Biochemist: The target is an IrrE N-terminal-like domain-containing protein from Synechococcaceae, and the binder is a 69-residue miniprotein.

Target: MLRPATRGGPTRSLALLAFLIPLPFSLPRSTPRTDPTTWHLLAAGFQQRGVTVVESHPRCSERNLYGLYVRGRREVVVCARGDRSLTLRHEGWHLVQSLCLMGTPWPPAANPEARLSRTDRRELQLLVSPEQRQREAEARLMAQLAPADYLHAMDQACAGRLPLGQPGEPSSARPD

Starting binder: MNIKQILIEFALLFLQYLDELEEEEDDDDFDEEDVDDIIKGMRKIIDLFEEDDEDYDVFLQFPGGGGRR

Here is the predicted structure of the unmutated complex.
Amino acid sequence: MLRPATRGGPTRSLALLAFLIPLPFSLPRSTPRTDPTTWHLLAAGFQQRGVTVVESHPRCSERNLYGLYVRGRREVVVCARGDRSLTLRHEGWHLVQSLCLMGTPWPPAANPEARLSRTDRRELQLLVSPEQRQREAEARLMAQLAPADYLHAMDQACAGRLPLGQPGEPSSARPD
Amino acid sequence: MNIKQILIEFALLFLQYLDELEEEEDDDDFDEEDVDDIIKGMRKIIDLFEEDDEDYDVFLQFPGGGGRR
């Protein structure tokens, strides 16, 4: 377990090697694959609550984009890559934030940034503007809930206000 | 690919590299203040190219995953 002692200098030189280390990163370090049972439970739960799950979108061609939510709409986009059940819960919570919470924090997820992993906090600090960080942190935290707990939280946060359509009501994005 | 997308890709690769390096070390080889300074610097560069957008929420990850455990 012993490694050569590092020199006394700063360790910044290692940061530039990301492109030069062709390790098999496409193997066991990849995002966990979607469990089909988890996906079907969540997707059915969303449909029962009048939320459309869109599985293709022109922006899914952007290789780092795994999903998106257009605020105010009753649909979420989950691209065909990565852990799709995680993405579905993440974008679904943005829908809850937009349609039900109306921008207010979800109290059971209070102080969400402090509850995220170090990796998640670094991602927020780097990729998310300061004014959106609490919103994003909350969605990341809620996305970690097991399906039943997630759907229950969704019901609680919306207090029956999710715009549940009648059977057969069009729920695709509709301009107002 | 616009400049912001390129910068985001570099940022994601940087974060992936940090995770992998920190997994291999017994202790924290990085000075957290140095890492924070780099992240703040990269955030400032990304801010220069951030566009006014519609109200979108996006989920970004690097290809191949590995941002969560």

What does the site look like?

Structural biologist: The target offers a strand, Tyr66 to Val70, which pairs with a binder strand, and a helical surface around Arg122 and Leu126, which meets two binder helices. All the structures and binding effects here are computed, not measured.

Biochemist: Do binder substitutions Glu24 to Arg and Phe59 to Tyr favour or disfavour binding?

Structural biologist: Neither, in the prediction. Position 24 has no steady contact either way. Phe59 pairs with the target's backbone and rests against its Leu86, Thr87 and His90. Tyr59 gives that up for target Leu65, Gly67 and Leu68 in a shifted pose, perhaps a compensating fit. We keep the starting design.

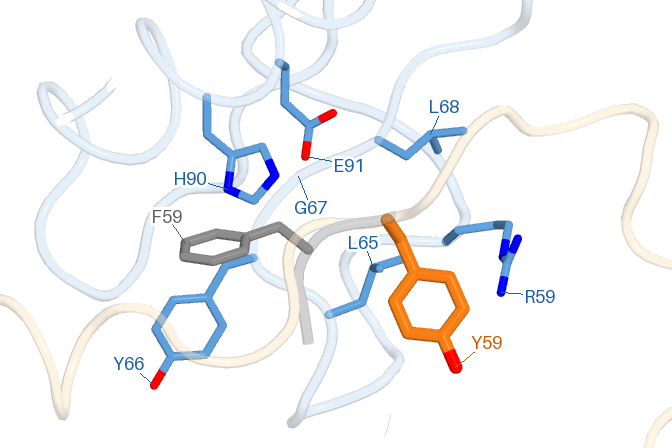
Phe59 to Tyr near target Leu65, Gly67 and Leu68, with the old side chain gray, the new orange and target residues blue. These views use one predicted model apiece and draw its polar contacts as dashes; the text follows the consensus of the predictions, so the two can differ.

Biochemist: Do Tyr17 to Met and Tyr56 to Val disrupt association?

Structural biologist: No, predicted association is promoted. The binder shifts, and helix position 17 trades target Leu14 and Leu17 for Phe19, Leu20 and Leu23. Val56 keeps target Leu68 but loses Val70. Flexible methionine may suit that greasy patch, and valine suits strands, but the effects are inseparable. This mutant becomes the current lead.

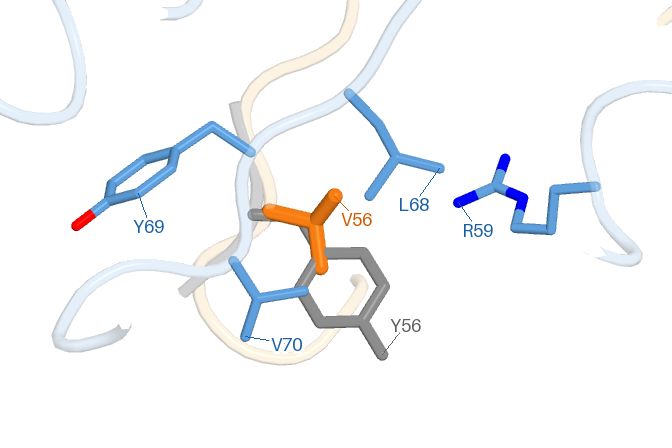
Tyr56 to Val beside target Leu68 and Val70.

Biochemist: Can Ile8 to Leu with Glu9 to Met be regarded as beneficial?

Structural biologist: No, the pair is predicted to be detrimental. Either residue at position 8 only grazes target Leu127, while uncharged Met9 loses the salt bridge to target Arg63, a plausible cause. Some hydrophobic contacts elsewhere also go. We keep neither.

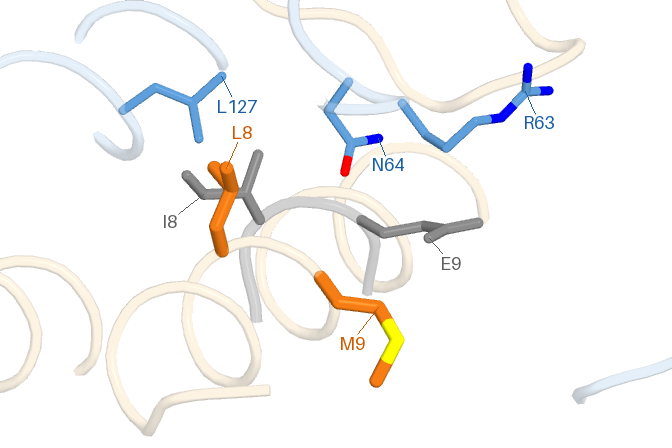
Ile8 to Leu and Glu9 to Met near target Arg63 and Leu127.

Biochemist: Do Glu9 to Lys and Arg68 to Tyr hurt or help?

Structural biologist: They hurt predicted binding and are dropped. Lysine cannot replace the bridge to target Arg63 and may be repelled. Position 68, previously free, just brushes target Leu86. The same hydrophobic contacts go again, so charge may be only part of it.

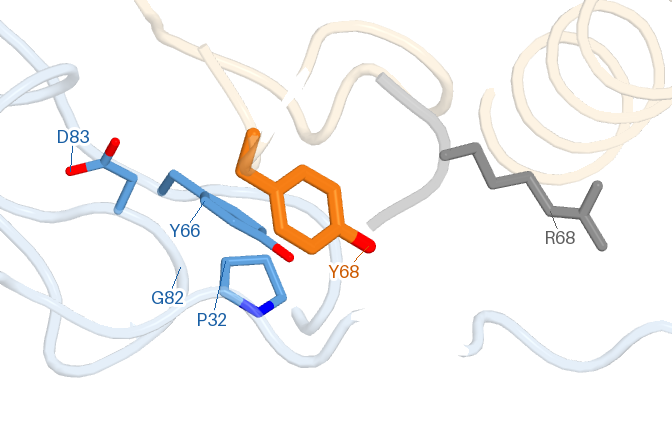
Arg68 to Tyr near target Tyr66, Gly82 and Asp83, with the old binder overlaid on the new pose.

Biochemist: How does Leu12 to Glu alter recognition?

Structural biologist: Predicted recognition improves. Leu12 lay against target Asn64 and Leu127, whereas Glu12 forms a salt bridge with target Arg63. The pose shifts, and binder Gln5 gains a hydrogen bond to target Asn64. An acid seems to suit this polar edge, and this is now the current lead.

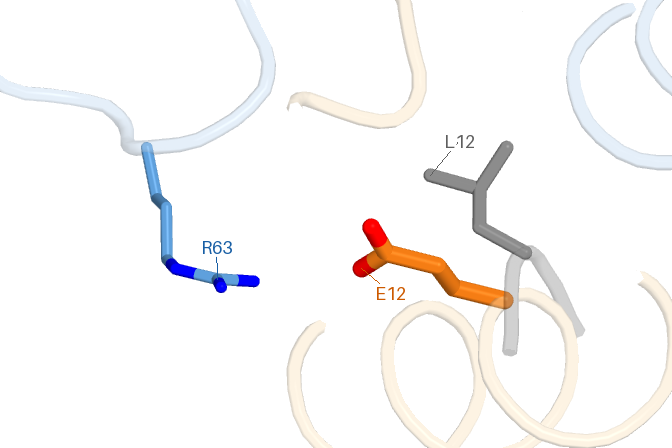
Leu12 to Glu beside target Arg63, with the old binder overlaid on the new pose.

Biochemist: If we change Gly67 to Phe, do we lose affinity?

Structural biologist: No, predicted affinity is kept. Neither residue finds a steady partner from the binder's tail, so glycine stays.

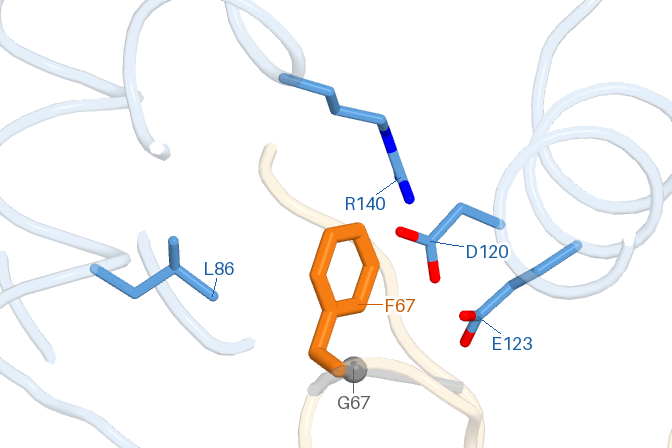
Gly67 to Phe near target Leu86, Asp120 and Arg140.

Biochemist: Do Glu25 to Ile and Phe62 to Pro favour or disfavour binding?

Structural biologist: They strongly disfavour it in the model. Position 25 has no steady contact before or after. Phe62 covers target Glu123, Leu126 and Leu127 and hydrogen-bonds to Glu123 through its backbone. Proline lacks both the aromatic ring and the amide hydrogen, and hardly reaches Glu123. That is the likelier cause, and both are discarded.

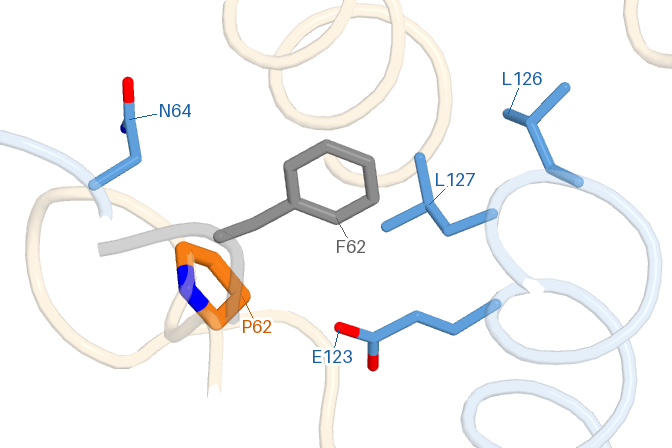
Phe62 to Pro near target Glu123, Leu126 and Leu127.

Biochemist: Does Arg68 to Met disrupt association?

Structural biologist: No, predicted association is unaffected. The tail swaps a glancing contact with target Arg33 for equally faint ones with Asp120 and Gln144. Arginine stays.

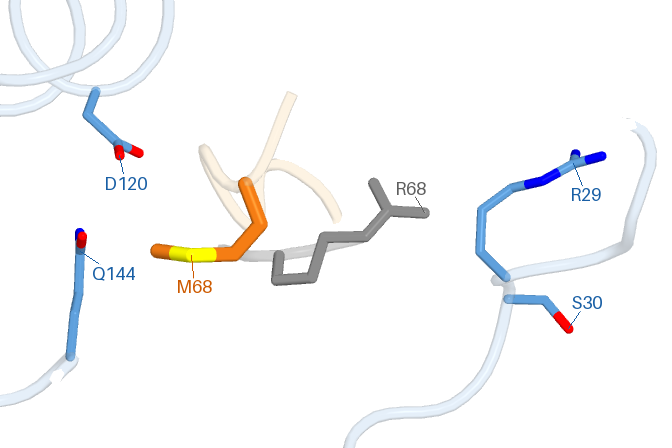
Arg68 to Met near target Asp120 and Gln144.

Biochemist: Is Phe30 to Tyr beneficial for engaging the target?

Structural biologist: No, it is computed to be inconsequential. Neither ring holds a contact from this loop, so we retain phenylalanine.

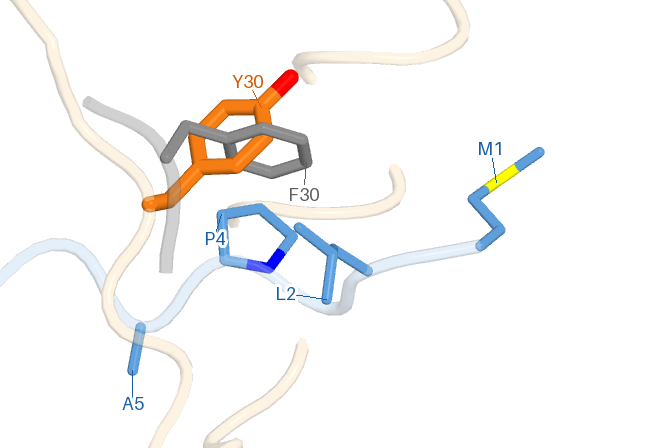
Phe30 to Tyr near target Met1, Leu2 and Pro4.

Biochemist: Do Glu24 to Pro and Gln61 to Pro hurt or help?

Structural biologist: They hurt predicted binding badly. Pro61 still touches target Asn64 and Tyr66 but loses Gln61's backbone hydrogen bonds to Asn64, and the pose moves. Position 24 remains out of contact, though proline could distort its helix, so either may be responsible. Neither is kept.

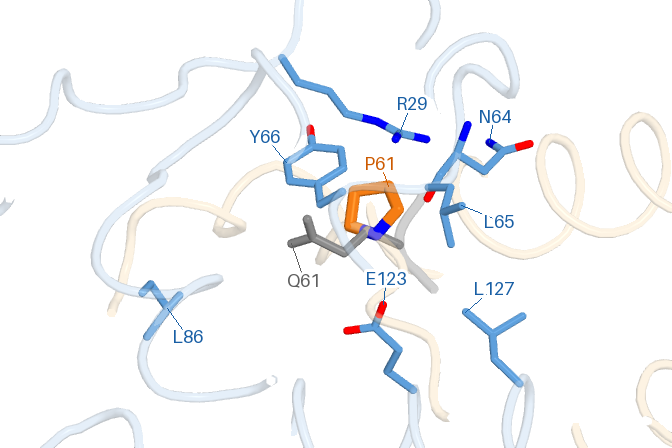
Gln61 to Pro beside target Asn64 and Tyr66.

Biochemist: How do Glu22 to Lys and Asp26 to Gly alter recognition?

Structural biologist: Predicted recognition is essentially unchanged. Glu22's salt bridges to target Arg118 and Arg122 give way to like charges close together, while position 26 stays free. Binder Glu32 gains contacts with those arginines, which may compensate. The current lead stands.

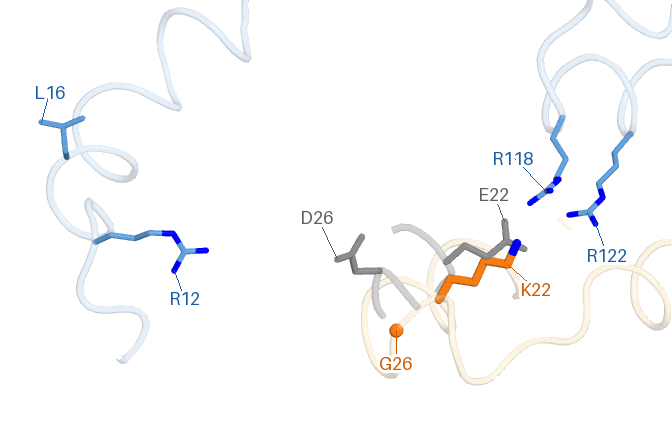
Glu22 to Lys and Asp26 to Gly, with target Arg118 and Arg122.

Biochemist: If we change Glu9 to Asp and Glu54 to Pro, do we lose affinity?

Structural biologist: No, we are predicted to gain it. Asp9 keeps the bridge to target Arg63, although binder Glu12 loses its own, and Pro54 keeps the backbone hydrogen bond to target Arg71. The contacts don't explain the gain, though proline might stiffen the loop before the strand. Both enter the current lead.

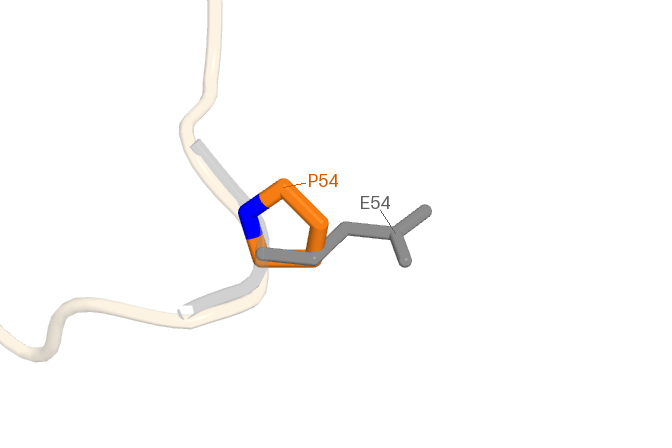
Glu54 to Pro, with no target residue near enough to draw.

Biochemist: Do Arg43 to Met and Phe59 to Leu favour or disfavour binding?

Structural biologist: They are predicted to disfavour it strongly. Met43 touches target Gln125 and Pro130 but cannot make arginine's hydrogen bonds to the backbone of Leu126 and Leu127. Leu59 preserves strand pairing but no longer reaches target Leu86 or Arg140. Either loss could matter, and both substitutions are dropped.

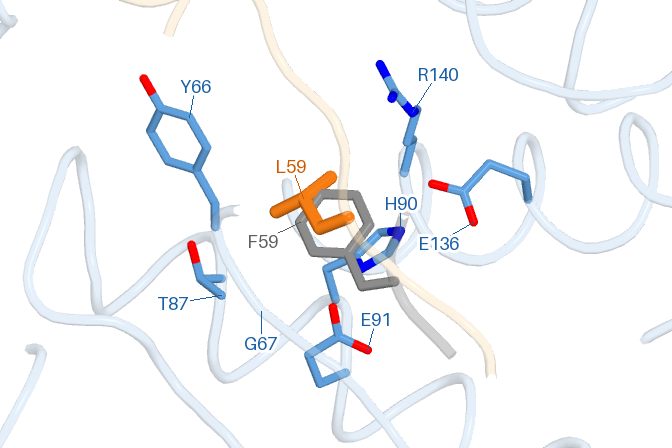
Phe59 to Leu near target Thr87, His90 and Arg140.

Biochemist: Do Asp55 to Gly and Gln61 to Arg disrupt association?

Structural biologist: No, modelled association is unaffected. Both retain their backbone hydrogen bonds, to target Arg71 and Asn64 respectively. Arg61 adds a salt bridge to target Glu123, perhaps offset by nearby Arg140. The current lead stays.

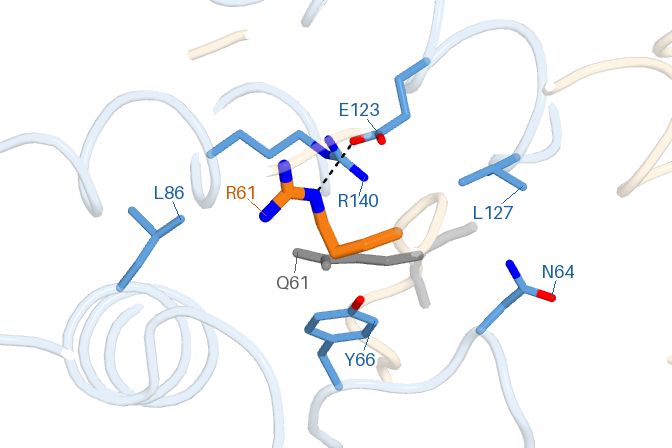
Gln61 to Arg near target Asn64, Glu123 and Arg140.

Biochemist: Can Leu13 to Glu with Phe59 to Ser be considered beneficial?

Structural biologist: No, the prediction is highly detrimental. Position 13 has no steady contact either way. Ser59 keeps the strand pairing and hydrogen-bonds to target His90 and Glu91, but loses the ring's packing against Leu86, Thr87, His90 and Arg140. Polar bonds seem a poor replacement, and we keep neither.

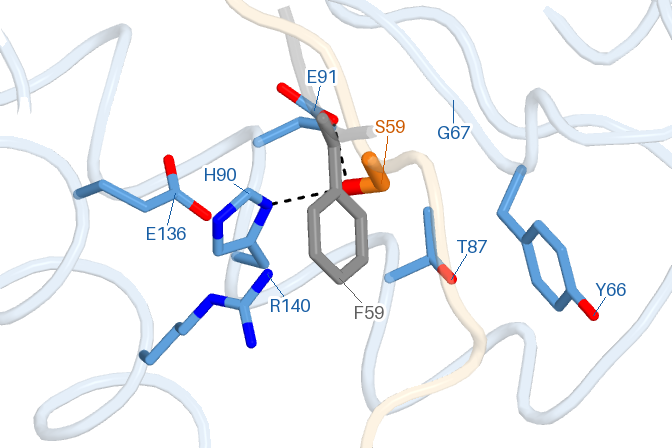
Phe59 to Ser beside target His90 and Glu91.

Biochemist: Do Glu12 to Val and Phe59 to Ser hurt or help?

Structural biologist: They hurt considerably in the prediction. Glu12 has no steady partner by now, and Val12 reaches target Asn64 and Leu127. Ser59 again sacrifices the ring's packing, making it the common suspect. This mutant is discarded.

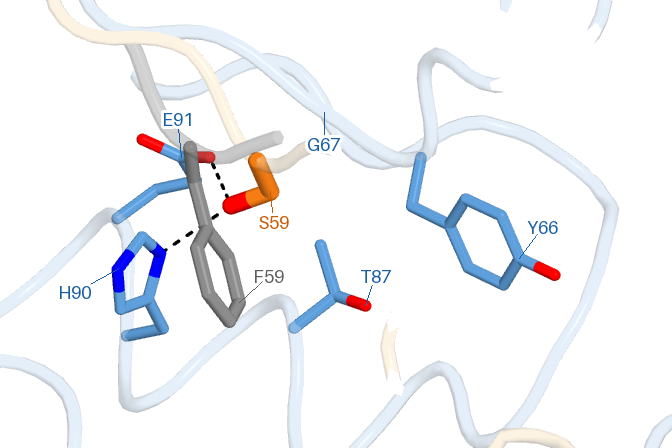
Phe59 to Ser near target Thr87, His90 and Glu91, with the old binder overlaid on the new pose.

Biochemist: How do Phe10 to Leu and Leu13 to Glu alter recognition?

Structural biologist: Predicted recognition is unchanged. Neither helix position holds a target contact before or after, and the current lead remains.

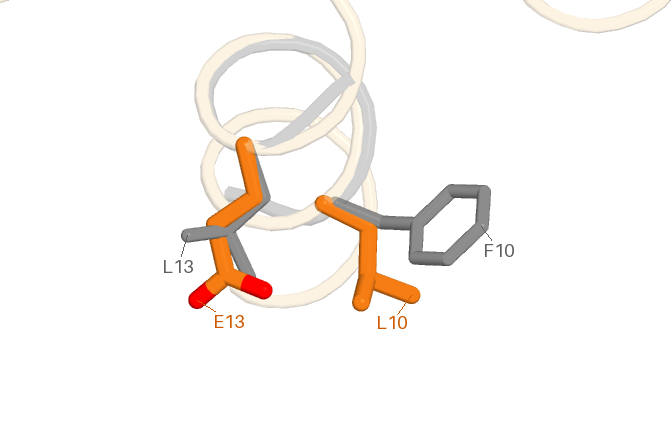
Phe10 to Leu and Leu13 to Glu, with no target residue near enough to draw.

Biochemist: With Leu13 to Glu alone, do we lose affinity?

Structural biologist: No, computed affinity is kept. The pose shifts, and the previously free position merely skims target Leu23, Pro24 and Phe25. Leucine stays, but this result points to Ser59 as the cause of their earlier joint loss.

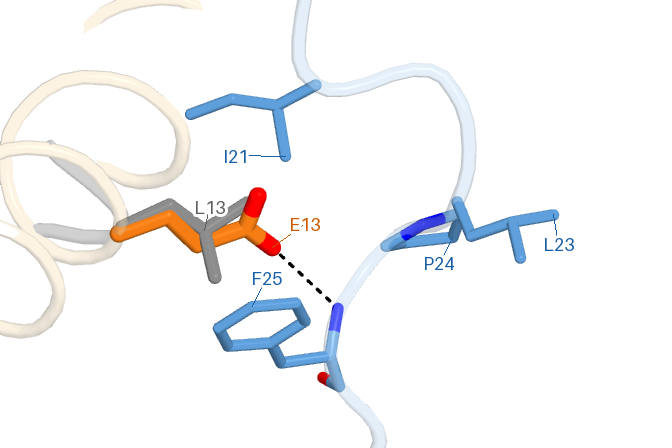
Leu13 to Glu near target Leu23, Pro24 and Phe25, with the old binder overlaid on the new pose.

Biochemist: Which design is best overall?

Structural biologist: The one carrying Asp9, Glu12, Met17, Pro54 and Val56. It is predicted to bind far better than the start, with a confidently modelled interface.

Final binder: MNIKQILIDFAELFLQMLDELEEEEDDDDFDEEDVDDIIKGMRKIIDLFEEDDPDVDVFLQFPGGGGRR

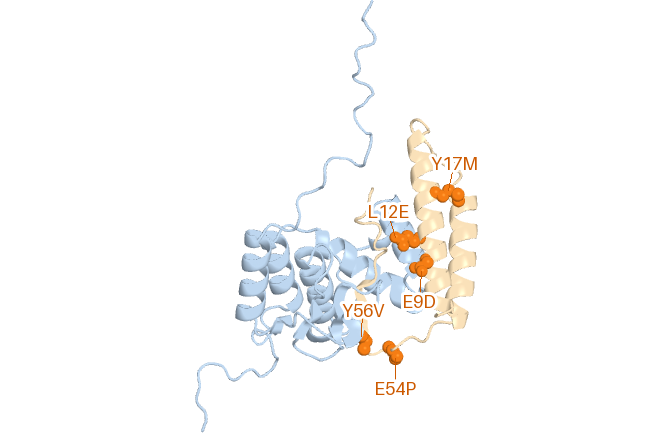
The final complex, with the target pale blue, the binder pale orange and the changed side chains as orange spheres.

Biochemist: What does this target want from a binder?

Structural biologist: The predictions favour backbone hydrogen bonds from binder positions 54 to 61 along the target's strand and its flanking loops, with an aromatic ring at 59. Hydrophobic Leu15, Ile39, Met42 and Phe62 surround target Leu126, whose backbone accepts a hydrogen bond from binder Arg43.

They also favour acids: at binder position 9 for target Arg63, and at 12, although that bridge does not persist. Binder Glu22, Asp29, Glu32 and Asp36 meet target Arg118, Arg121 and Arg122, though Glu22 appears dispensable. Changes at binder positions 13, 30 and 67 make little difference.

The predictions argue against serine at 59. With less certainty, since these came in pairs, they argue against leucine there, proline at 61 or 62, and losing Arg43 or the acid at 9.